User: An arginine in a loop of my target, a bacterial J domain-containing protein, sits against a nanobody's CDR3. What does the rest of the site look like?

Target sequence: MAEAYPLSWPTGRPRRPAHARKAAQFGTRKSDGRGYTDKHKLSIAEALERLQRELDAIDARYVVLSSDLEPRLNGLPRSGQREPSDPGIALYFRLSDKPHCLPCDTYDRAADNIAALAAHIEATRRIERLGVATIAEAFAGFTALQAPGAKRPWREVIECAAGERVTRDILEARYRRLASIRHPDKPGGSHDAMSELNRARDEALKEIENG

Starting nanobody: AVQLQASGGGFVQPGGSLRLSCAASGFTFSTYGMGWFRQAPGKEREFVSAINWLGLLHYYADSVKGRFTISRDNSKNTVYLQMNSLRAEDTATYYCARDKEPKRITTGDPSDYDVWGQGTQVTVSS

Predicted structure:
């Protein structure tokens, strides 16, 4: 299960580098009482309200919004949430009991990334009203994104093709090759990657030995 | 009058589970963040978990991360705390509380909460 803090970015989506983030115009205009209209930046509270309305409209369940938005635990300023150095947002939810993830790190402010997710859901609802696609069909591509640490099927971890028959010999050879890459002592390796690989090998052995 | 009524405490063995509920009345529940705190005898009240007014942002003390889950149902004016893998050190009176400011990102400082429930006792026996 994804955590709301810190940010749990899905494993299948690359991160946008900080220099490529955009400023957005999701803010609202406010009258100053003298006939002028000022554009103001969207607050986190305003962005969350937009997102909640859209989640309600699609009847999303078990919603978790994952971010680096910190709680105010130790005397942080009361004037608002500090902008996190990583403004990325990953939204996890279920539709008709199927898990989904909508990630966004396009923009340089957390509120704007939240608003982009709300706008995406709103656009998806417009697609459904046209009668060509259902909500489930429109979100189908997002069911493949998973939180870090989610338990992947062993065939995915071992990099099996769909329907590939995996013998013990094939499994062990592939395990050794993958271990040499994912080991914590290697560039790009980690303890978590090696632990996942070990679990996948054990699960695969059980399935192969049981028939 | 603004009221919070916590319930669901009890006696449980280590490793067990309990679900606390906190029913709210007398205010617009859906505009306020909510928190859970706990206090063991002879200790100061400590932060356990908080949830914003929409239920989208939730926070946990390090001691309970991965074991406790906060949630809310704005249609029932209720906030919940699901407590799994309970340990002896979780023994305390658990209090629910309302953030004193509407539509604010939650905080673990007790001074930021203005309405407190009467508490419900959780005892994890060894």
């Amino acid at each position: 299960m994804a955590e709301a803090y810190p940010l749990s970015w899905p494993t299948g989506r690359p991160r946008r580098p900080a220099h490529a983030r955009k400023a957005a115009q999701f803010g609202t205009r406010k009258s100053d009482g003298r006939g002028y209209t000022d554009k103001h930046k969207l607050s986190i509270a305003e962005a969350l309200e937009r997102l909640q309305r859209e989640l309600d409209a699609i009847d999303a369940r078990y919603v978790v919004l994952s971010s680096d938005l910190e709680p105010r635990l130790n005397g942080l300023p009361r004037s608002g949430q500090r902008e996190p150095s990583d403004p990325g947002i990953a939204l996890y939810f279920r539709l008709s009991d199927k898990p989904h993830c909508l990630p966004c790190d396009t923009y340089d402010r957390a509120a704007d990334n939240i608003a982009a997710l709300a706008a995406h859901i709103e656009a998806t609802r417009r697609i459904e009203r046209l009668g060509v696609a259902t909500i489930a069909e429109a979100f189908a591509g997002f069911t493949a994104l998973q939180a870090p640490g989610a338990k992947r099927p062993w065939r995915e971890v071992i990099e099996c093709a769909a329907g590939e028959r995996v013998t013990r010999d094939i499994l062990e050879a592939r395990y050794r090759r993958l271990a040499s890459i994912r080991h914590p002592d290697k560039p790009g390796g980690s303890h978590d990657a090696m632990s996942e690989l070990n679990r996948a090998r054990d699960e695969a052995l059980k399935e192969i030995e049981n028939g | 009058a603004v009221q919070l009524q916590a319930s669901g405490g009890g006696f449980v063995q280590p490793g067990g589970s309990l679900r606390l509920s906190c029913a709210a009345s007398g205010f617009t529940f859906s505009t306020y963040g909510m928190g859970w705190f706990r206090q063991a005898p002879g200790k100061e009240r400590e932060f356990v978990s908080a949830i914003n007014w929409l239920g989208l942002l939730h926070y946990y003390a390090d001691s309970v991360k991965g074991r406790f889950t906060i949630s809310r149902d704005n249609s029932k004016n209720t906030v919940y705390l699901q407590m799994n893998s309970l340990r002896a050190e979780d023994t305390a009176t658990y209090y629910c509380a309302r953030d004193k400011e509407p539509k604010r990102i939650t905080t673990g400082d007790p001074s930021d909460y203005d309405v407190w429930g009467q508490g419900t006792q959780v005892t994890v026996s060894s």

Model: That residue is Arg72, numbering each chain sequentially rather than by an antibody scheme. Besides its loop, the target offers a helix bearing Ile44, Leu48, Glu49 and Gln52, and a strand running from Val63 to Leu65. The nanobody's largely hydrophobic CDR2 lies across the helix and strand. All the structures and outcomes discussed here are computed predictions, with no experiment behind them.

User: What does L56H do in the nanobody's CDR2?

Model: L56H gives a large predicted loss. Leu56 rests against the target's Leu48 and Val63, whereas the mutant cannot be placed reliably. A polar ring probably suits this greasy spot between helix and strand poorly. The starting design remains the current lead.

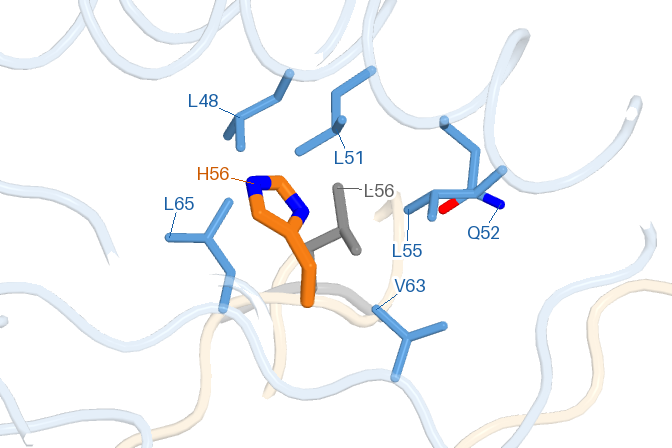
L56H overlaid on the earlier pose, with the old side chain gray, the new one orange, and target residues including Leu48 and Val63 blue. Here and below, any dashes link polar atoms that lie close in one sampled model; some don't hold up in repeat predictions, and the text doesn't count them.

User: How about H58M, two residues along?

Model: H58M brings a predicted gain and becomes the current lead. Methionine touches the same target residues as histidine, Ala4 and Val64, and its flexible, nonpolar chain may fit them more comfortably. The gain comes even though the binder's Leu57 loses contact with the target's Leu48.

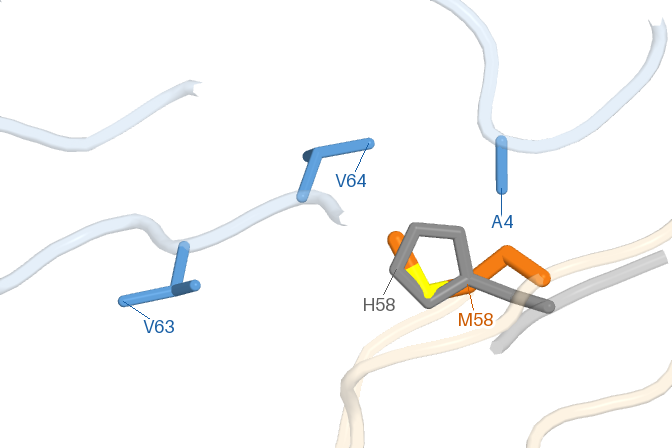
H58M beside the target's Ala4, Val63 and Val64.

User: And threonine there, M58T?

Model: The predicted loss is large. Met58 lies against the target's Ala4 and Val64, but with threonine no dependable complex emerges. Short, polar and branched next to the backbone, threonine may be unable to cover that patch.

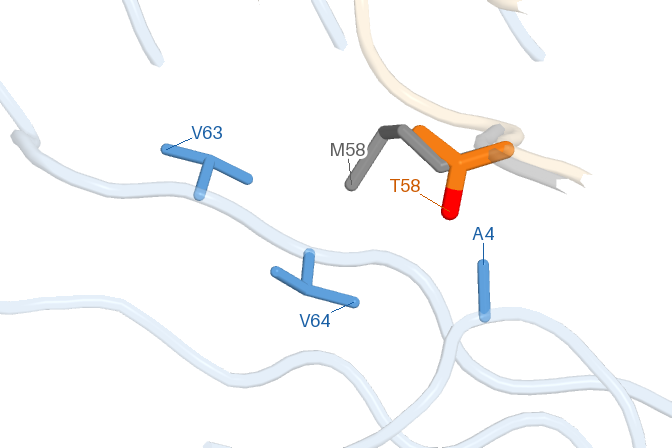
M58T on the earlier pose, near the target's Ala4, Val63 and Val64.

User: What happens with G55P?

Model: This mutant shows a large predicted loss, and its placement is uncertain. Gly55 only grazes the target's Val63, so contacts do not explain the result. CDR2 may need a backbone shape that glycine allows and proline's ring forbids.

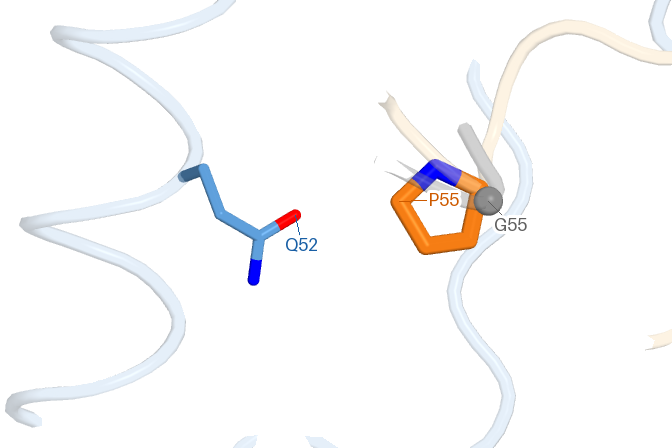
G55P superimposed on the earlier pose, with the target's Gln52.

User: Suppose M58V is combined with D112R in CDR3?

Model: Together they produce a large predicted loss. In the current lead, Met58 meets the target's Ala4 and Val64, and Asp112 forms a salt bridge with its Arg72. The mutant has no trustworthy binding mode. Valine's shorter reach or the reversed charge could be responsible, and this pair cannot separate them.

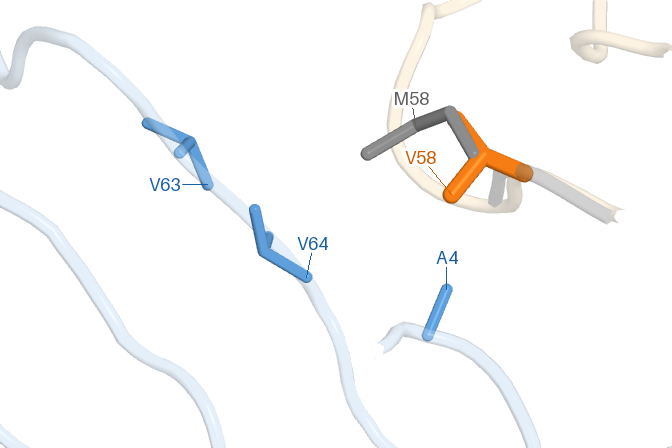
The M58V edit on the earlier pose, by the target's Ala4, Val63 and Val64.

User: What about D112R alone?

Model: It is also a large predicted loss. The acid that pairs with the target's Arg72 becomes a positive residue, which likely repels it, and the nanobody finds no settled position. This edit could account for the previous result, leaving the effect of M58V unknown.

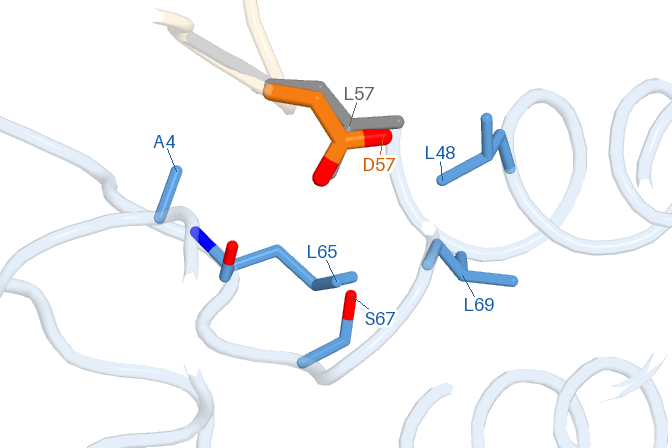
D112R laid over the earlier pose, with the target's Arg72.

User: Back in CDR2, how does L57D fare?

Model: L57D leads to a large predicted loss. In the current lead, Leu57 leans on the target's Leu65; with aspartate, the interface is unresolved. Burying a carboxylate against a hydrocarbon side chain means shedding water with little in return, a plausible cause here.

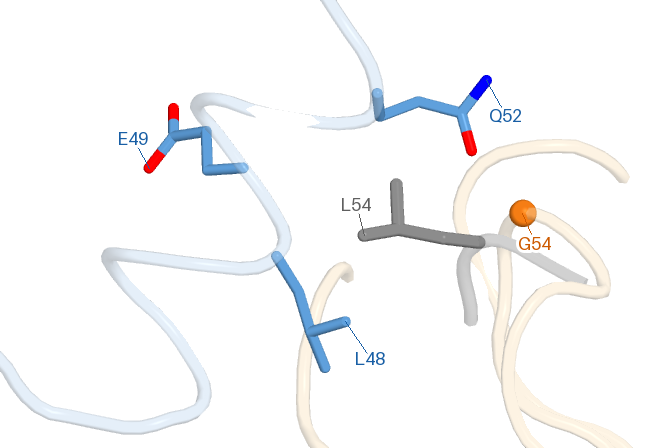
L57D on the earlier pose, among target residues including Leu48, Leu65 and Leu69.

User: What is the effect of L54G?

Model: A large loss is predicted. Leu54 sits on the target's helix against Leu48, Glu49 and Gln52, and the mutant has no convincing fit. Glycine removes that packing surface and may also loosen the loop.

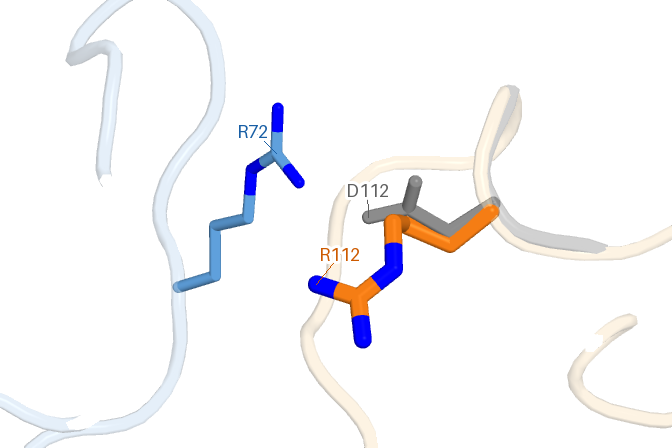
L54G with the target's Leu48, Glu49 and Gln52.

User: And L56W?

Model: Tryptophan causes a large predicted loss. Leu56 in the current lead contacts the target's Val63 and makes a backbone hydrogen bond to the backbone of its Leu65, while the mutant's arrangement is unclear. Since histidine also loses, the position seems to prefer leucine's size and aliphatic shape to a rigid ring.

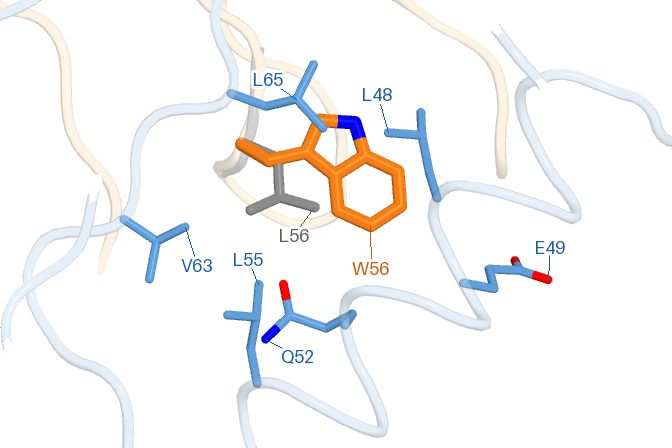
L56W overlaid on the earlier pose, with target residues including Leu48, Val63 and Leu65.

User: What do T106A and T107A do together in CDR3?

Model: They deliver a large predicted gain, and this mutant, which retains H58M, becomes the current lead. Thr106 only brushes the target's Pro71 and Arg72, whereas Ala106 nestles against Pro71 and forms a backbone-to-backbone hydrogen bond with Arg72. Its neighbor gives up some contact: Thr107 rests on Arg72, but Ala107 merely skims it and Pro71.

Elsewhere, the binder's Trp53 picks up the target's Leu48, and its Ile105 picks up the target's Leu69. Smaller side chains may let CDR3 seat more snugly, though neither edit can be credited separately.

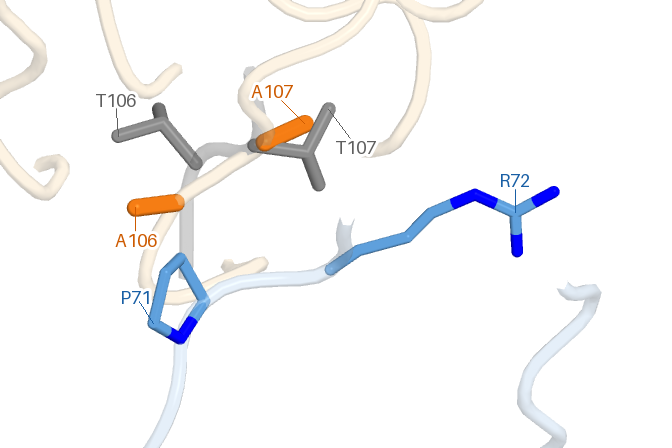
T106A and T107A beside the target's Pro71 and Arg72.

User: From there, what does M58I do?

Model: M58I is a predicted loss. Met58 presses on the target's Val64, while isoleucine makes only glancing contact with its Ala4 and Tyr5. The binder's Leu56 and Leu57 gain contact with the target's Leu48 and Leu69, respectively, but Leu56 loses its backbone hydrogen bond to Leu65. The target's Glu49 also loses a hydrogen bond from Trp53 and packing from Lys103. As with threonine, branching near the backbone may fit poorly against the strand.

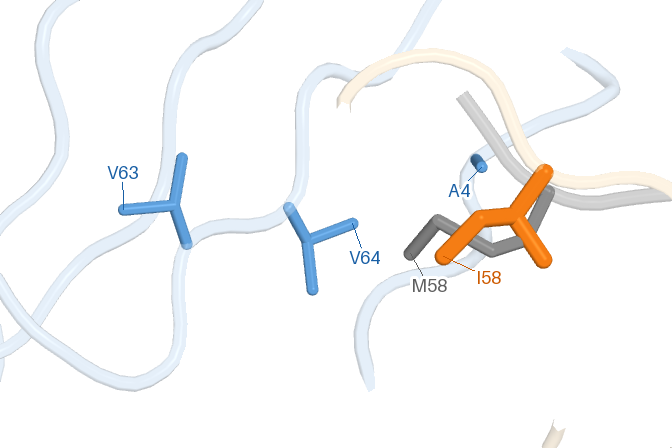
M58I near the target's Ala4, Val63 and Val64.

User: How does M58R with A106Y compare?

Model: The pair yields a large predicted loss, with no reliable complex to inspect. Arginine brings charge to where Met58 meets the target's Val64, and tyrosine adds bulk where Ala106 approaches its Pro71 and Arg72. Either or both could be disruptive.

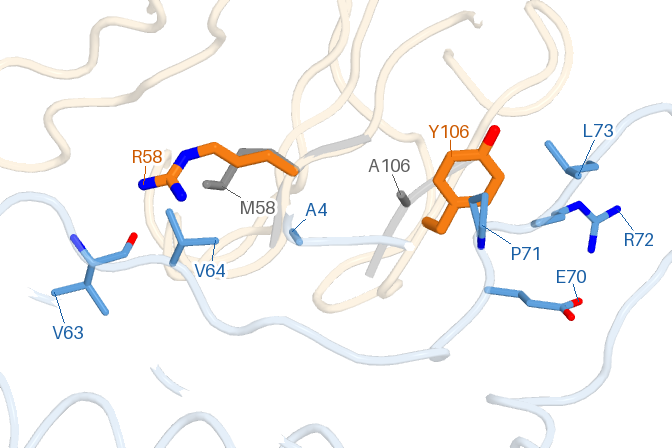
M58R and A106Y on the earlier pose, with target residues including Val64, Pro71 and Arg72.

User: What comes of N52D in CDR2?

Model: N52D results in a large predicted loss and an uncertain binding position. Asn52 hardly reaches the target's Leu48, so direct contacts offer little explanation. Aspartate is nearly the same size, which suggests that the new charge is unwelcome near this hydrophobic patch or disturbs the loop's shape.

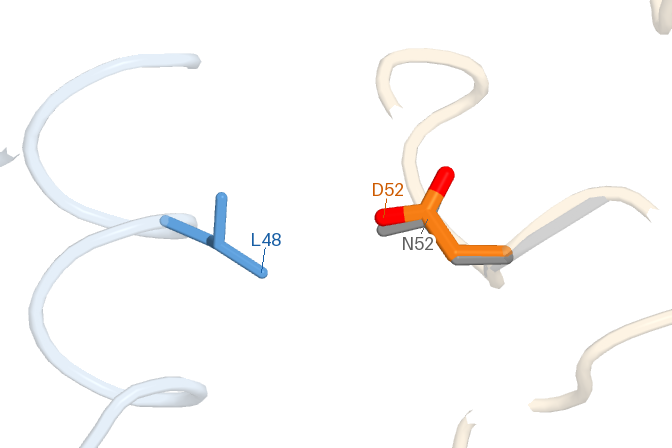
N52D superimposed on the earlier pose, with the target's Leu48.

User: And L57I together with I105Q?

Model: That combination suffers a large predicted loss. Leu57 contacts the target's Leu65, and Ile105 spans its Ile44, Leu69 and Gln81; the mutant cannot be positioned with confidence. One edit moves a branch point and the other makes a hydrophobic residue polar, but their shares of the loss are unknown.

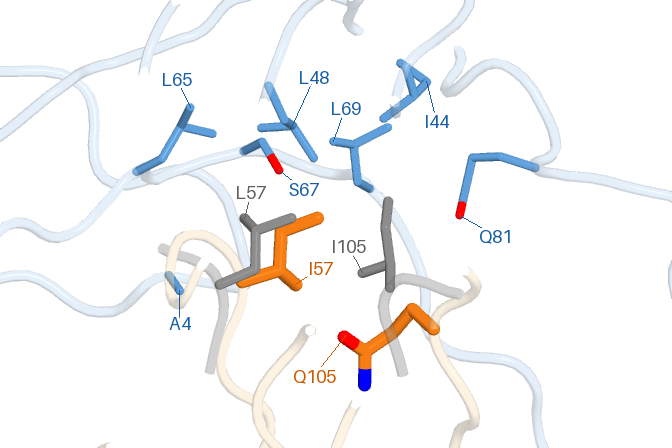
L57I and I105Q on the earlier pose, with target residues including Ile44, Leu65, Leu69 and Gln81.

User: What about I105L by itself?

Model: It comes out as a predicted loss. Leucine touches the target's Ile44, Leu69 and Gln81 just as isoleucine does, so the contacts leave the difference unexplained. Isoleucine's shape may simply match this spot better.

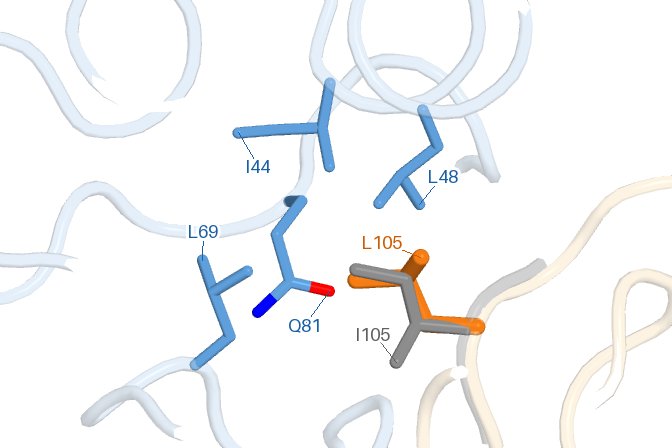
I105L among the target's Ile44, Leu48, Leu69 and Gln81.

User: How does L57T turn out?

Model: The prediction is a large loss. Leucine reaches the target's Leu65, while the threonine mutant has no well-defined interface. Threonine is neutral, so charge cannot explain every loss here. It and aspartate may both supply too little hydrophobic surface.

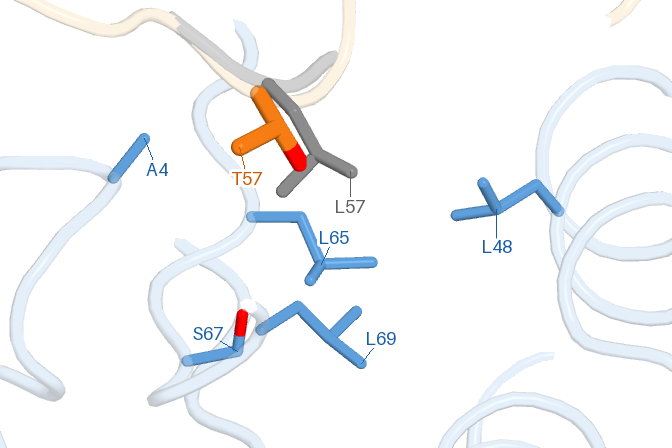
L57T laid over the earlier pose, near target residues including Leu48, Leu65 and Leu69.

User: And L57R paired with A106K?

Model: These edits give a large predicted loss, and no credible pose emerges. Long, positive side chains replace the leucine against the target's Leu65 and the alanine against its Pro71. Arginine may suit the nonpolar contact poorly, and lysine may crowd the target's loop or repel Arg72, but neither edit is seen alone.

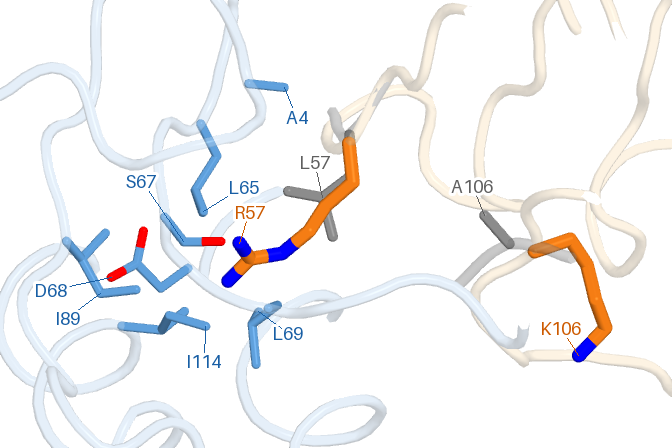
L57R and A106K on the earlier pose, with target residues including Leu65, Ser67, Asp68 and Leu69.

User: Which design ranks highest overall?

Model: The one carrying H58M, T106A and T107A, which shows a large predicted gain over the start and a confidently modelled interface.

Its sequence: AVQLQASGGGFVQPGGSLRLSCAASGFTFSTYGMGWFRQAPGKEREFVSAINWLGLLMYYADSVKGRFTISRDNSKNTVYLQMNSLRAEDTATYYCARDKEPKRIAAGDPSDYDVWGQGTQVTVSS

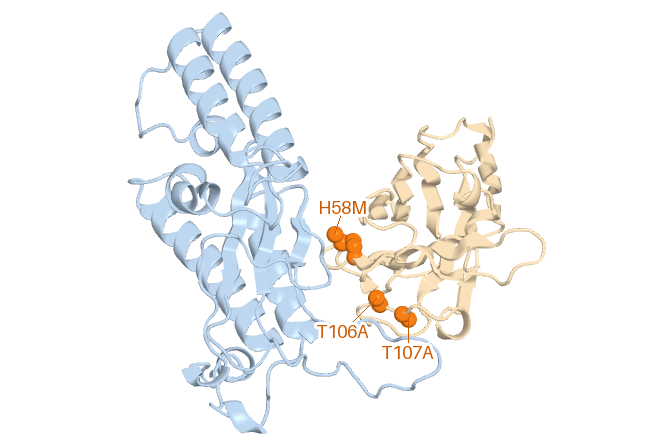
The whole final complex, with the target pale blue, the binder pale orange, and side chains that differ from the start as orange spheres.

User: So what does this target want from a binder?

Model: The predictions favor a hydrophobic CDR2 over the target's helix and strand. The binder's Trp53 and Leu54 cover the helix around Leu48, while Leu56, Leu57 and Met58 meet the strand's Val63, Leu65 and Val64, respectively. Leucine outranks every replacement tried at 54, 56 and 57, and position 58 does best with a flexible, unbranched, nonpolar chain. The binder's Tyr59 adds packing on the target's Tyr5 and Pro71.

In CDR3, they favor isoleucine at 105 and the small alanine pair at 106 and 107, with Ala106 and Gly108 hydrogen-bonding to the backbone of the target's Arg72. Matched charges complete the modelled interface: Asp112 with the target's Arg72, and Lys103 with its Glu49.

They argue against polar or charged replacements in the hydrophobic contacts, glycine at 54, proline at 55, rings at 56, branching near the backbone at 58, aspartate at 52 and a positive charge at 112. Bulky residues at 106 also look unfavorable, though that evidence comes only from paired edits.